# Shaping a nanobody against a stress responsive barrel protein

The target is a stress responsive alpha-beta barrel domain protein from Puniceicoccales, possibly one domain of a longer chain.

Target sequence: MLVHTVLFWLNKDVDGPGQTDFRIALESLKSIETAEAVYIGVPAPTEERPVVDTSYDFALTCIFKSIADHDAYQDHPIHHQFLAENKEKFKRVKVFDAQ

The binder is a nanobody, with binding loops CDR1, CDR2 and CDR3.

Starting sequence: EVQLQESGGGLVQAGGSLRLSCAASGSTSSIKIMGWYRQAPGKQREVVAVITRRGTANYVDSVKGRFTISRDNAKNTVYLQMNSLKPEDTAVYYCNVLLEGPLYTFEWGKGTLVTVSS

Predicted starting complex, target first:
């Protein structure tokens, strides 16, 4: 199992409709069959604590059976299109890959 | 900088074939992924196929089994062989590249028109 987590910080000029469009773009990644699961979220209203980072705008969590399935996901045309259409919106991106 | 030149578009009857080419020039050693997109009249531009530097090809479902993407790394050229063409394949086809670097940098060709008549 590989857990692939991506945190997105969007540019401040991305407005409410722009954030909705970005959510829809993230949802399109669910069509990539090499992922076992794809979850999309925003910072949850859990108890505020110093160790809880809520500064990101969106979180994407993907579960893969293998690194090979992750690599196939990265090379998928839908993933390529997501990047081509949305990379201008990224202020910051962080990736955490765990197994 | 990378410049892209598409060729091979034209008019073809349904069931026919065309082969598109896209030659890259300039700083081509930075090219990581090459791809084809298309935009039909009144539609959003959509990905068709992509190919990695190692030659791993991936397709959207609507073209699987009919289209073949290939690349010649020595010539920095990507090809799209389109077989069994349908009127719904009518679109402007764009070549695109993803460049190596700390940011996702894309360069786009100007497009070549493919018209499939019934």
């Amino acid at each position: 199992m590989l857990v692939h987590t991506v945190l997105f910080w969007l540019n401040k000029d991305v407005d409410g409709p722009g954030q909705t469009d970005f959510r829809i773009a993230l949802e399109s990644l669910k069509s990539i069959e090499t992922a076992e699961a794809v979850y999309i979220g925003v910072p949850a209203p859990t108890e505020e604590r110093p160790v809880v980072d809520t500064s990101y705008d969106f979180a994407l969590t993907c579960i893969f059976k293998s690194i090979a399935d992750h690599d196939a996901y990265q090379d998928h045309p839908i993933h390529h299109q997501f990047l081509a259409e949305n990379k201008e919106k990224f202020k910051r991106v962080k990736v955490f890959d765990a197994q | 900088e990378v410049q892209l030149q598409e060729s091979g578009g034209g008019l073809v009857q349904a069931g026919g074939s065309l082969r598109l080419s896209c030659a890259a020039s300039g700083s081509t050693s930075s090219i990581k992924i090459m791809g084809w997109y298309r935009q039909a009249p009144g539609k959003q531009r959509e990905v068709v196929a992509v190919i990695t530097r190692r030659g791993t090809a991936n397709y959207v479902d609507s073209v699987k089994g009919r289209f073949t993407i290939s690349r010649d790394n020595a010539k920095n050229t990507v090809y799209l062989q389109m077989n069994s063409l349908k009127p719904e394949d009518t679109a402007v086809y764009y070549c695109n590249v993803l460049l190596e670097g700390p940011l996702y940098t894309f360069e786009w060709g100007k497009g070549t028109l493919v018209t499939v008549s019934s």

The site is the target's mostly helical stretch from Asp71 to Lys87, plus nearby Phe90, Lys91 and Val93. Numbering is sequential along each chain. All structures and binding effects here come from computation, not experiment.

Each design mutates the best nanobody so far, the template, and is compared with it. The starting template has no reliably predicted binding position.

## The binding loops

Problem: What do methionine in place of Tyr104 and leucine in place of Phe106 do?

Solution: They are expected to reduce affinity. CDR3 loses two aromatic rings, but neither version docks reliably, so the comparison is uncertain.

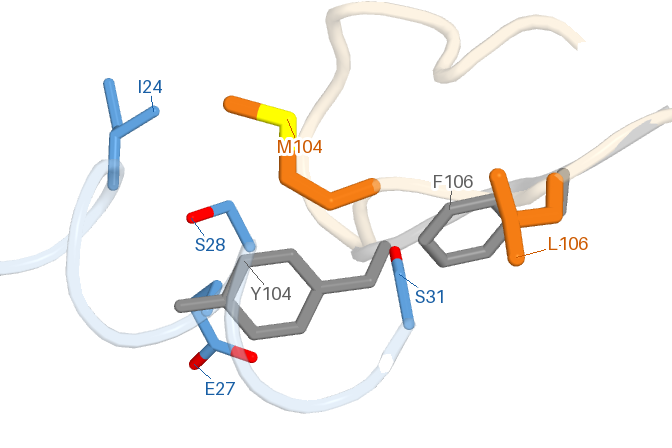
Met104 and Leu106 near target Ile24, Glu27, Ser28 and Ser31, with the old binder overlaid on the new pose (old side chains gray, new orange, target residues blue). The close-ups each come from a single predicted structure, whose polar contacts are dashed; the discussion ignores those that don't recur across predictions.

Problem: What about isoleucine in place of Val50, in CDR2, and asparagine in place of Tyr104?

Solution: This pair is expected to reduce affinity too. Again, no trustworthy contacts explain why.

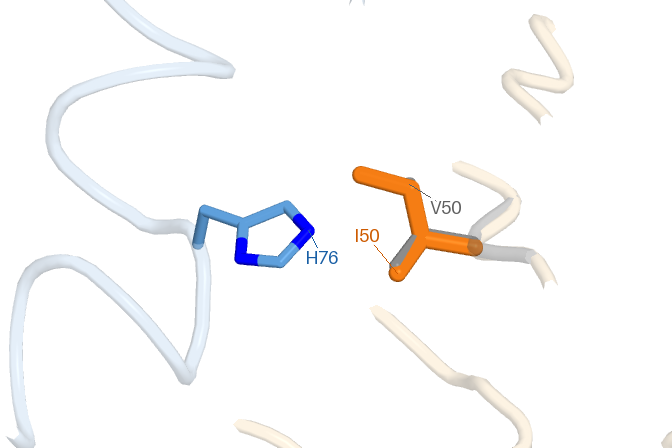
Isoleucine in place of Val50 near target His76, with the old binder overlaid on the new pose.

Problem: How do proline in place of Ile33, in CDR1, and aspartate in place of Asn96, in CDR3, fare?

Solution: Lower affinity is expected. Docking remains uncertain, leaving the cause open.

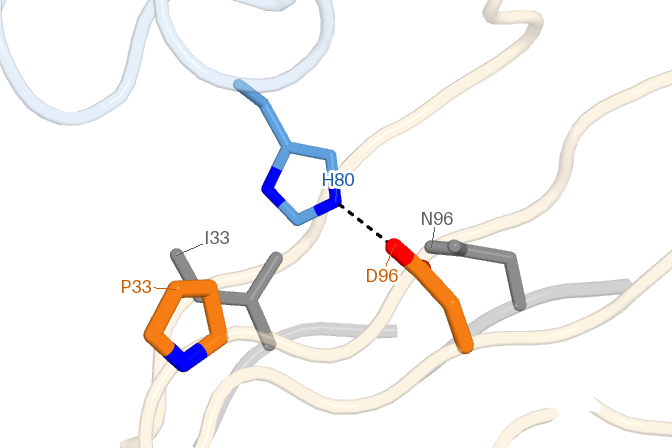
Pro33 and Asp96 replacing Ile33 and Asn96, with target His80.

Problem: What follows from methionine in place of Tyr59, in CDR2, and aspartate in place of Thr105, in CDR3?

Solution: The pair is expected to enhance affinity, and becomes the template. A credible complex now appears. Yet Met59 only grazes target Pro77 and Asp105 has no consistent partner, so their contacts hardly explain the gain.

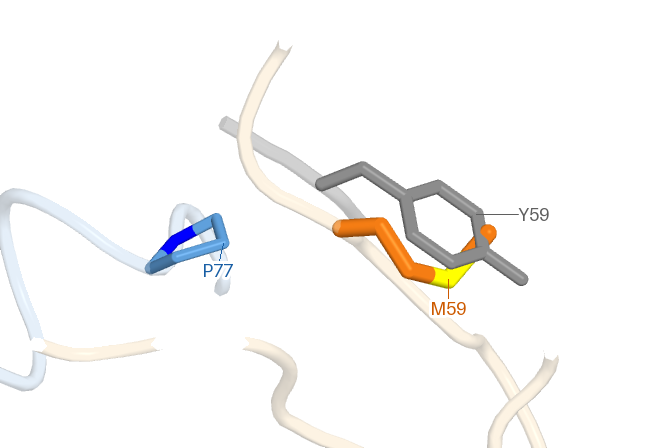
Methionine in place of Tyr59, with target Pro77.

## Around the target's Asp75, Pro77 and His80

Problem: What happens with methionine in place of Thr52, in CDR2, and tryptophan in place of Asn96?

Solution: They are expected to reduce affinity sharply. Thr52 rests against target Asp75 and Asn96 brushes target His80, whereas the mutant has no dependable placement. Either larger side chain may crowd the interface.

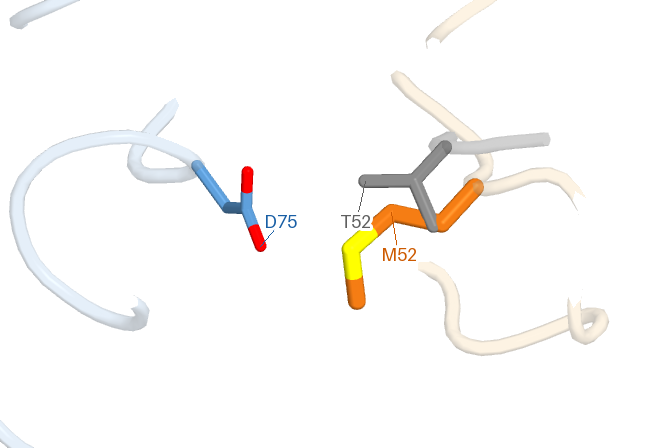
Methionine in place of Thr52, with target Asp75.

Problem: How does the template take asparagine in place of Val50 and phenylalanine in place of Tyr104?

Solution: A large drop in affinity is expected. Val50 lies against target Pro77 and His80, and Tyr104 against target Leu83, Lys87 and Phe90, but the mutant no longer docks reliably. A polar amide may be a poor substitute for valine between those rings.

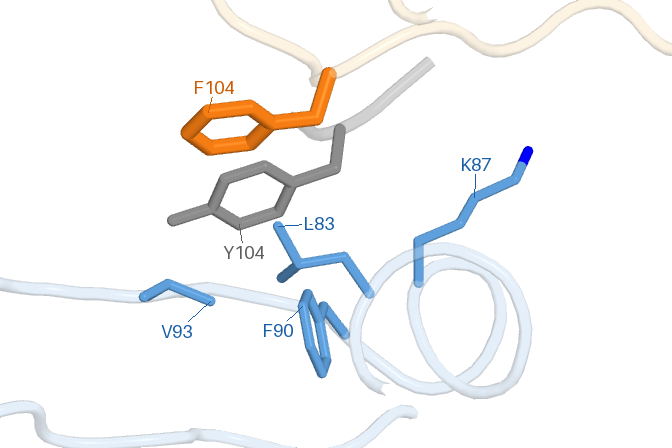
Phenylalanine in place of Tyr104, overlaid on the template's pose, with target Leu83, Lys87, Phe90 and Val93.

Problem: What comes of methionine in place of Ile33 and proline in place of Ala57, in CDR2?

Solution: This design is expected to enhance affinity, and both mutations carry forward. Ile33 meets only target His80, while the longer, flexible Met33 also reaches target Asp75. Position 57 has no lasting contact either way, though proline could stiffen the loop.

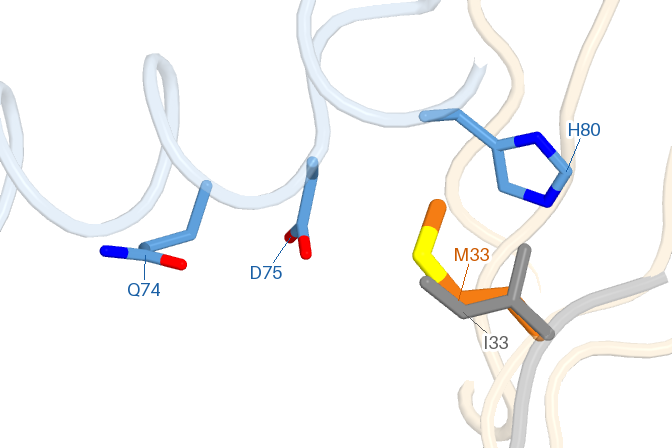
Methionine in place of Ile33, with target Gln74, Asp75 and His80.

Problem: What about glutamate in place of Val50 and tyrosine in place of Asn58, both in CDR2?

Solution: Together they are expected to reduce affinity greatly. Both original residues touch target Pro77, and the mutant has no convincing fit. Burying a charge or adding a bulky ring there could each be responsible.

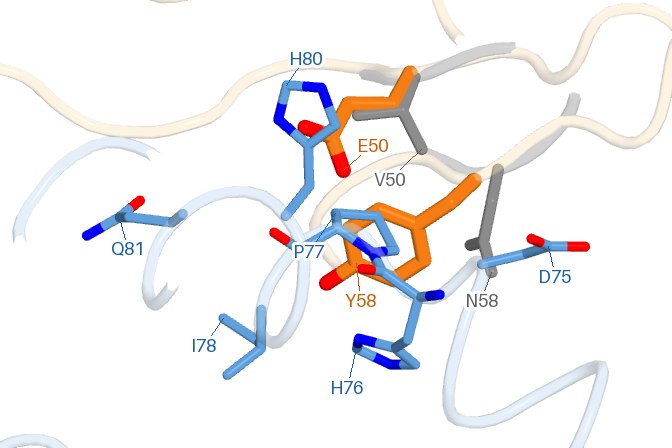
Glu50 and Tyr58 replacing Val50 and Asn58, overlaid on the template's pose, with target Asp75, Pro77 and His80.

Problem: What do isoleucine in place of Met33 and aspartate in place of Glu100, in CDR3, do?

Solution: They are expected to reduce affinity. Ile33 keeps target His80 but loses target Asp75, while neither acid at 100 engages the target consistently. Methionine's reach is the likelier explanation.

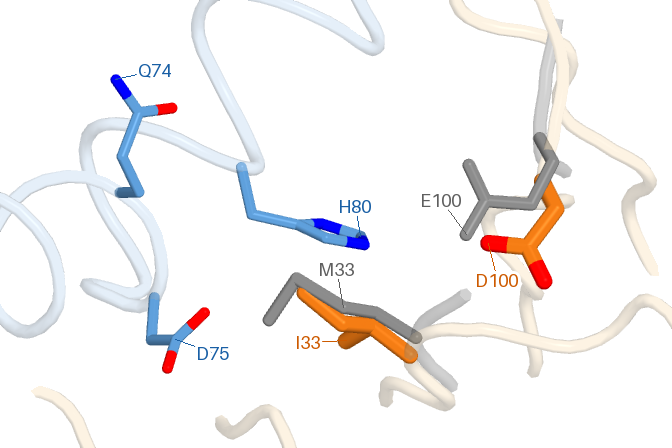
Ile33 and Asp100 replacing Met33 and Glu100, with target Gln74, Asp75 and His80.

## The helical face and the patch around target Phe90

Problem: How do glycine in place of Thr52 and phenylalanine in place of Tyr104 fare?

Solution: The combination is expected to enhance affinity, making it the new template. Gly52 gives up threonine's contact with target Asp75, but binder Asn58 gains a hydrogen bond to that residue's backbone, perhaps because CDR2 can settle closer. Phe104 keeps target Leu83 and Phe90 and adds target Val93, nonpolar neighbors that suit a plain ring. Either mutation could account for the gain.

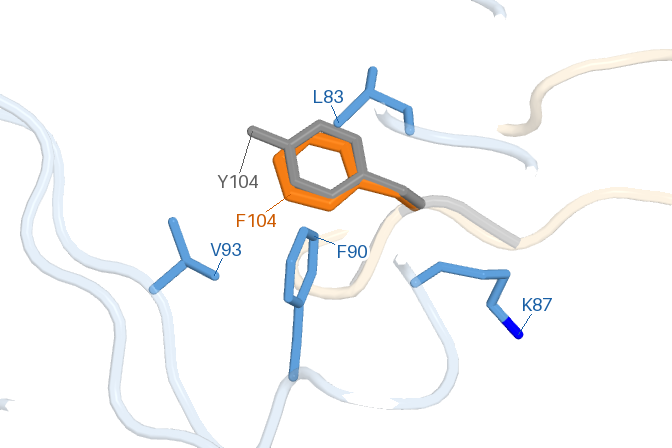
Phenylalanine in place of Tyr104, with target Leu83, Lys87, Phe90 and Val93.

Problem: What follows from glutamine in place of Val50 and asparagine in place of Leu103, in CDR3?

Solution: Expected affinity falls steeply, and docking becomes unreliable. Leu103 only skims target Lys87, Phe90 and Lys91, so losing Val50's closer fit against target Pro77 and His80 seems the greater cost.

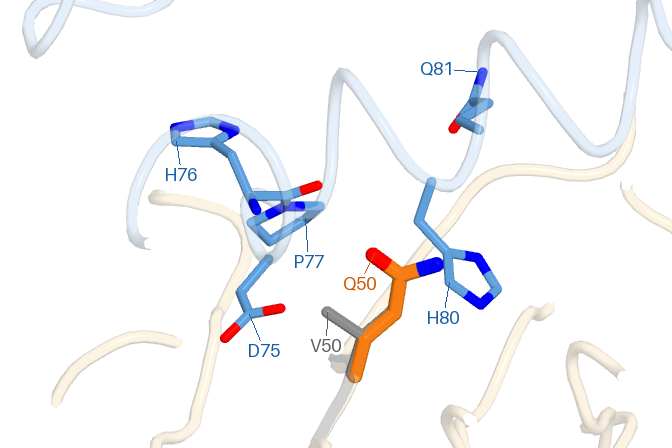
Glutamine in place of Val50, overlaid on the template's pose, with target Pro77 and His80.

Problem: What about isoleucine in place of Met33 with tyrosine in place of Phe104?

Solution: These reversions are expected to reduce affinity. Tyr104 keeps phenylalanine's partners, and binder Arg54 gains a hydrogen bond to the backbone of target Asp71. But Ile33 again misses target Asp75, which points toward position 33.

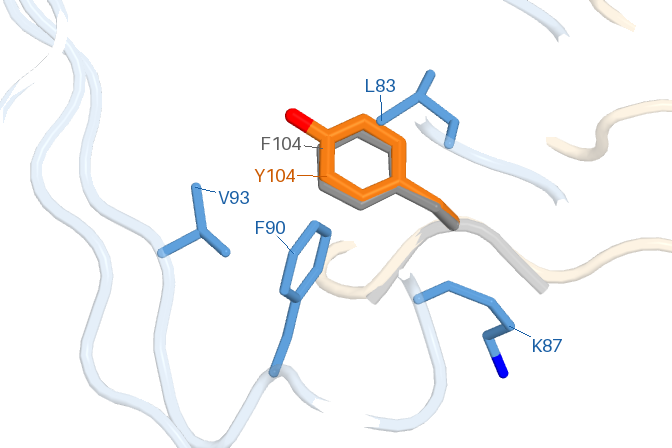
Tyrosine in place of Phe104, with target Leu83, Lys87, Phe90 and Val93.

Problem: How does glutamine in place of Val50 fare alongside alanine in place of Leu103?

Solution: This design is expected to reduce affinity severely. The binder again finds no credible position. Changing the companion mutation does not help, casting further suspicion on Gln50, though both designs also remove Leu103.

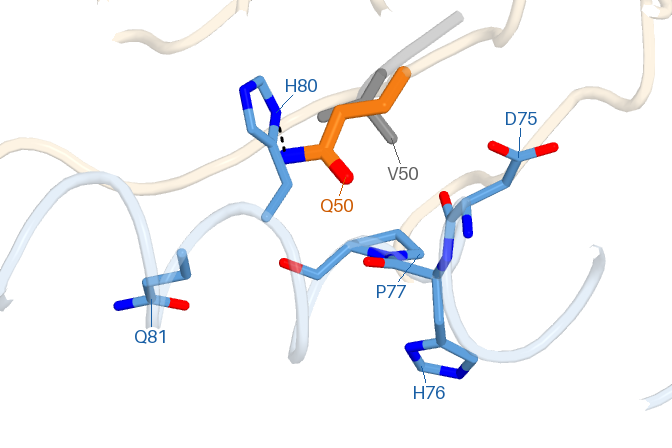
Glutamine in place of Val50, with target Asp75, Pro77, His80 and Gln81.

Problem: What happens with isoleucine in place of Leu103 and leucine in place of Phe104?

Solution: A reduction in affinity is expected. Ile103 drifts out of contact, and Leu104 keeps only target Leu83, losing Phe90 and Val93. Elsewhere, binder Tyr37 loses its hydrogen bond to target His80's backbone and its contact with target Ala84, and the Asn58 hydrogen bond disappears. An aromatic ring at 104 may help seat the whole interface.

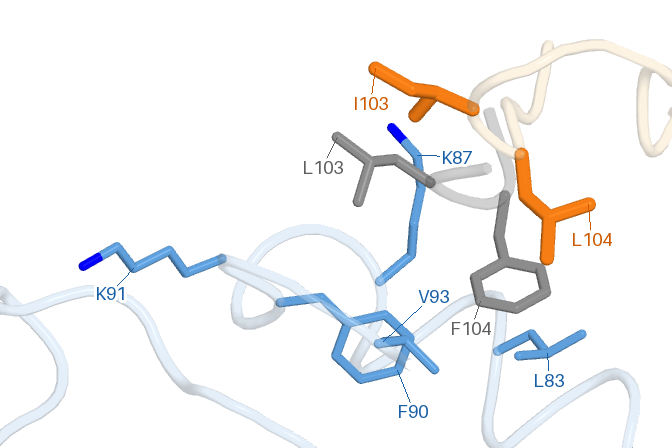
Ile103 and Leu104 replacing Leu103 and Phe104, with target Leu83, Phe90 and Val93.

Problem: And glutamate in place of Leu103 with tyrosine in place of Phe104?

Solution: Affinity is expected to stay about the same, so the template stands. Glu103 just brushes target Lys87. Tyr104 holds target Leu83 and Phe90, trading Val93 for Lys87. Position 103 appears tolerant, and either ring seems to serve at 104.

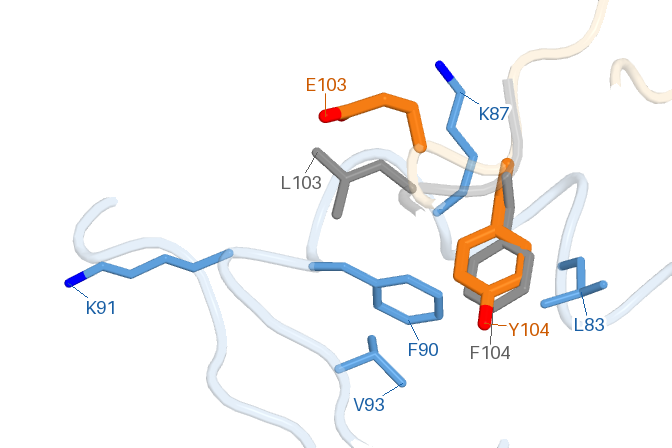
Glu103 and Tyr104 replacing Leu103 and Phe104, with target Leu83, Lys87 and Phe90.

## Along the helix from target Pro77 to Lys87

Problem: What do methionine in place of Asn58 and aspartate in place of Phe106 do?

Solution: They are expected to reduce affinity drastically, and no reliable complex forms. Methionine cannot supply Asn58's side-chain hydrogen bonding near target Asp75. Small, charged aspartate is also an unlikely replacement for a ring spanning target His80, Leu83, Ala84 and Lys87. Either loss might suffice.

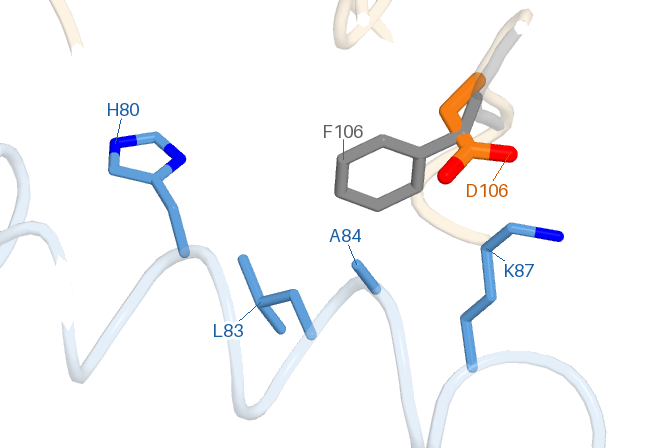
Aspartate in place of Phe106, with target His80, Leu83, Ala84 and Lys87.

Problem: What about arginine in place of Met59 and tryptophan in place of Phe106?

Solution: Much weaker binding is expected, with no secure placement. Met59 only grazes target Pro77, whereas Phe106 lies along the helix, where tryptophan may be too large. The new charge at 59 could also contribute.

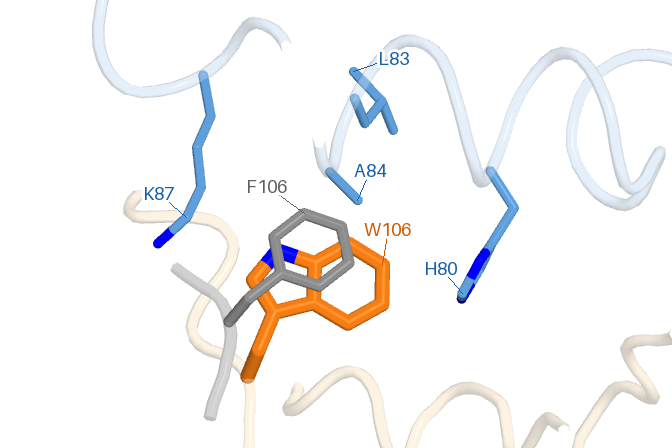
Tryptophan in place of Phe106, with target His80, Leu83, Ala84 and Lys87.

Problem: How do asparagine in place of Val50 and glutamate in place of Leu103 fare?

Solution: The pair is expected to reduce affinity heavily, and docking again becomes uncertain. Because Glu103 was tolerated alongside Tyr104, the probable cause is putting polar asparagine against target Pro77 and His80.

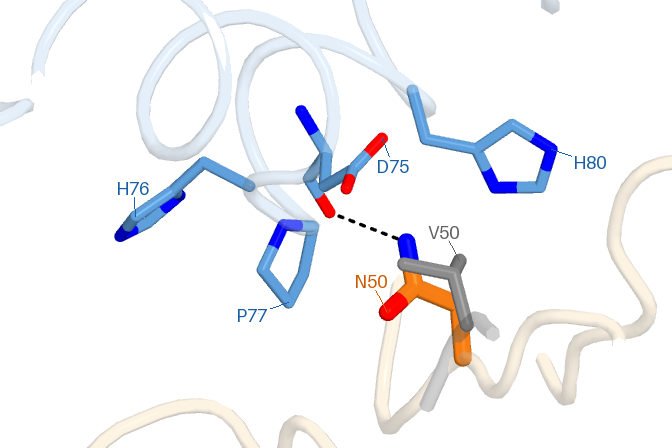
Asparagine in place of Val50, with target Asp75, His76, Pro77 and His80.

## What this target wants

The best design carries Met33, Gly52, Pro57, Met59, Phe104 and Asp105. It is expected to enhance affinity greatly over the start, although its modelled interface is only moderately certain.

Final sequence: EVQLQESGGGLVQAGGSLRLSCAASGSTSSIKMMGWYRQAPGKQREVVAVIGRRGTPNMVDSVKGRFTISRDNAKNTVYLQMNSLKPEDTAVYYCNVLLEGPLFDFEWGKGTLVTVSS

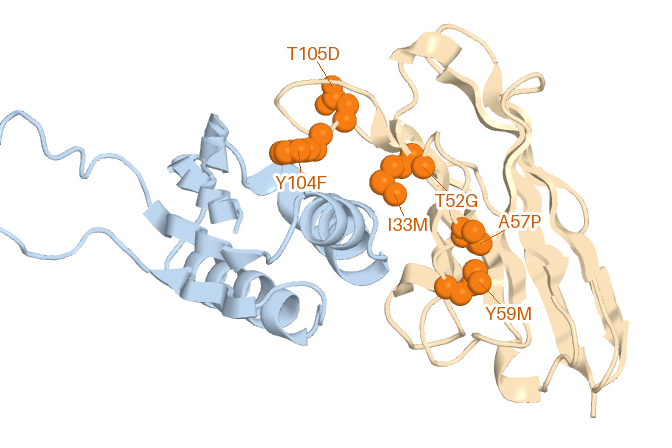
The final complex, target pale blue and binder pale orange, with side chains that differ from the start as orange spheres.

Around target Asp75, Pro77 and His80, the predictions favor a long, flexible methionine at binder position 33, a small nonpolar valine at 50 and a hydrogen-bonding asparagine at 58, with glycine leaving room at 52. In CDR3 they favor an aromatic ring at 104 against target Leu83 and Phe90, and phenylalanine at 106 along the helix. Binder Asp105 forms a salt bridge with target Lys87 in the final model.

The nanobody's framework also contributes, though it goes untested. Tyr37 hydrogen bonds to target His80 and Gln81, Val47 and Val60 cover target Pro77, and Trp108 meets target Ala84.

Since all mutations come in pairs, individual effects remain inferences. Still, the predictions argue against polar or charged residues at 50, isoleucine at 33, leucine at 104, aspartate or tryptophan at 106, and added bulk at 52, 58 or 96.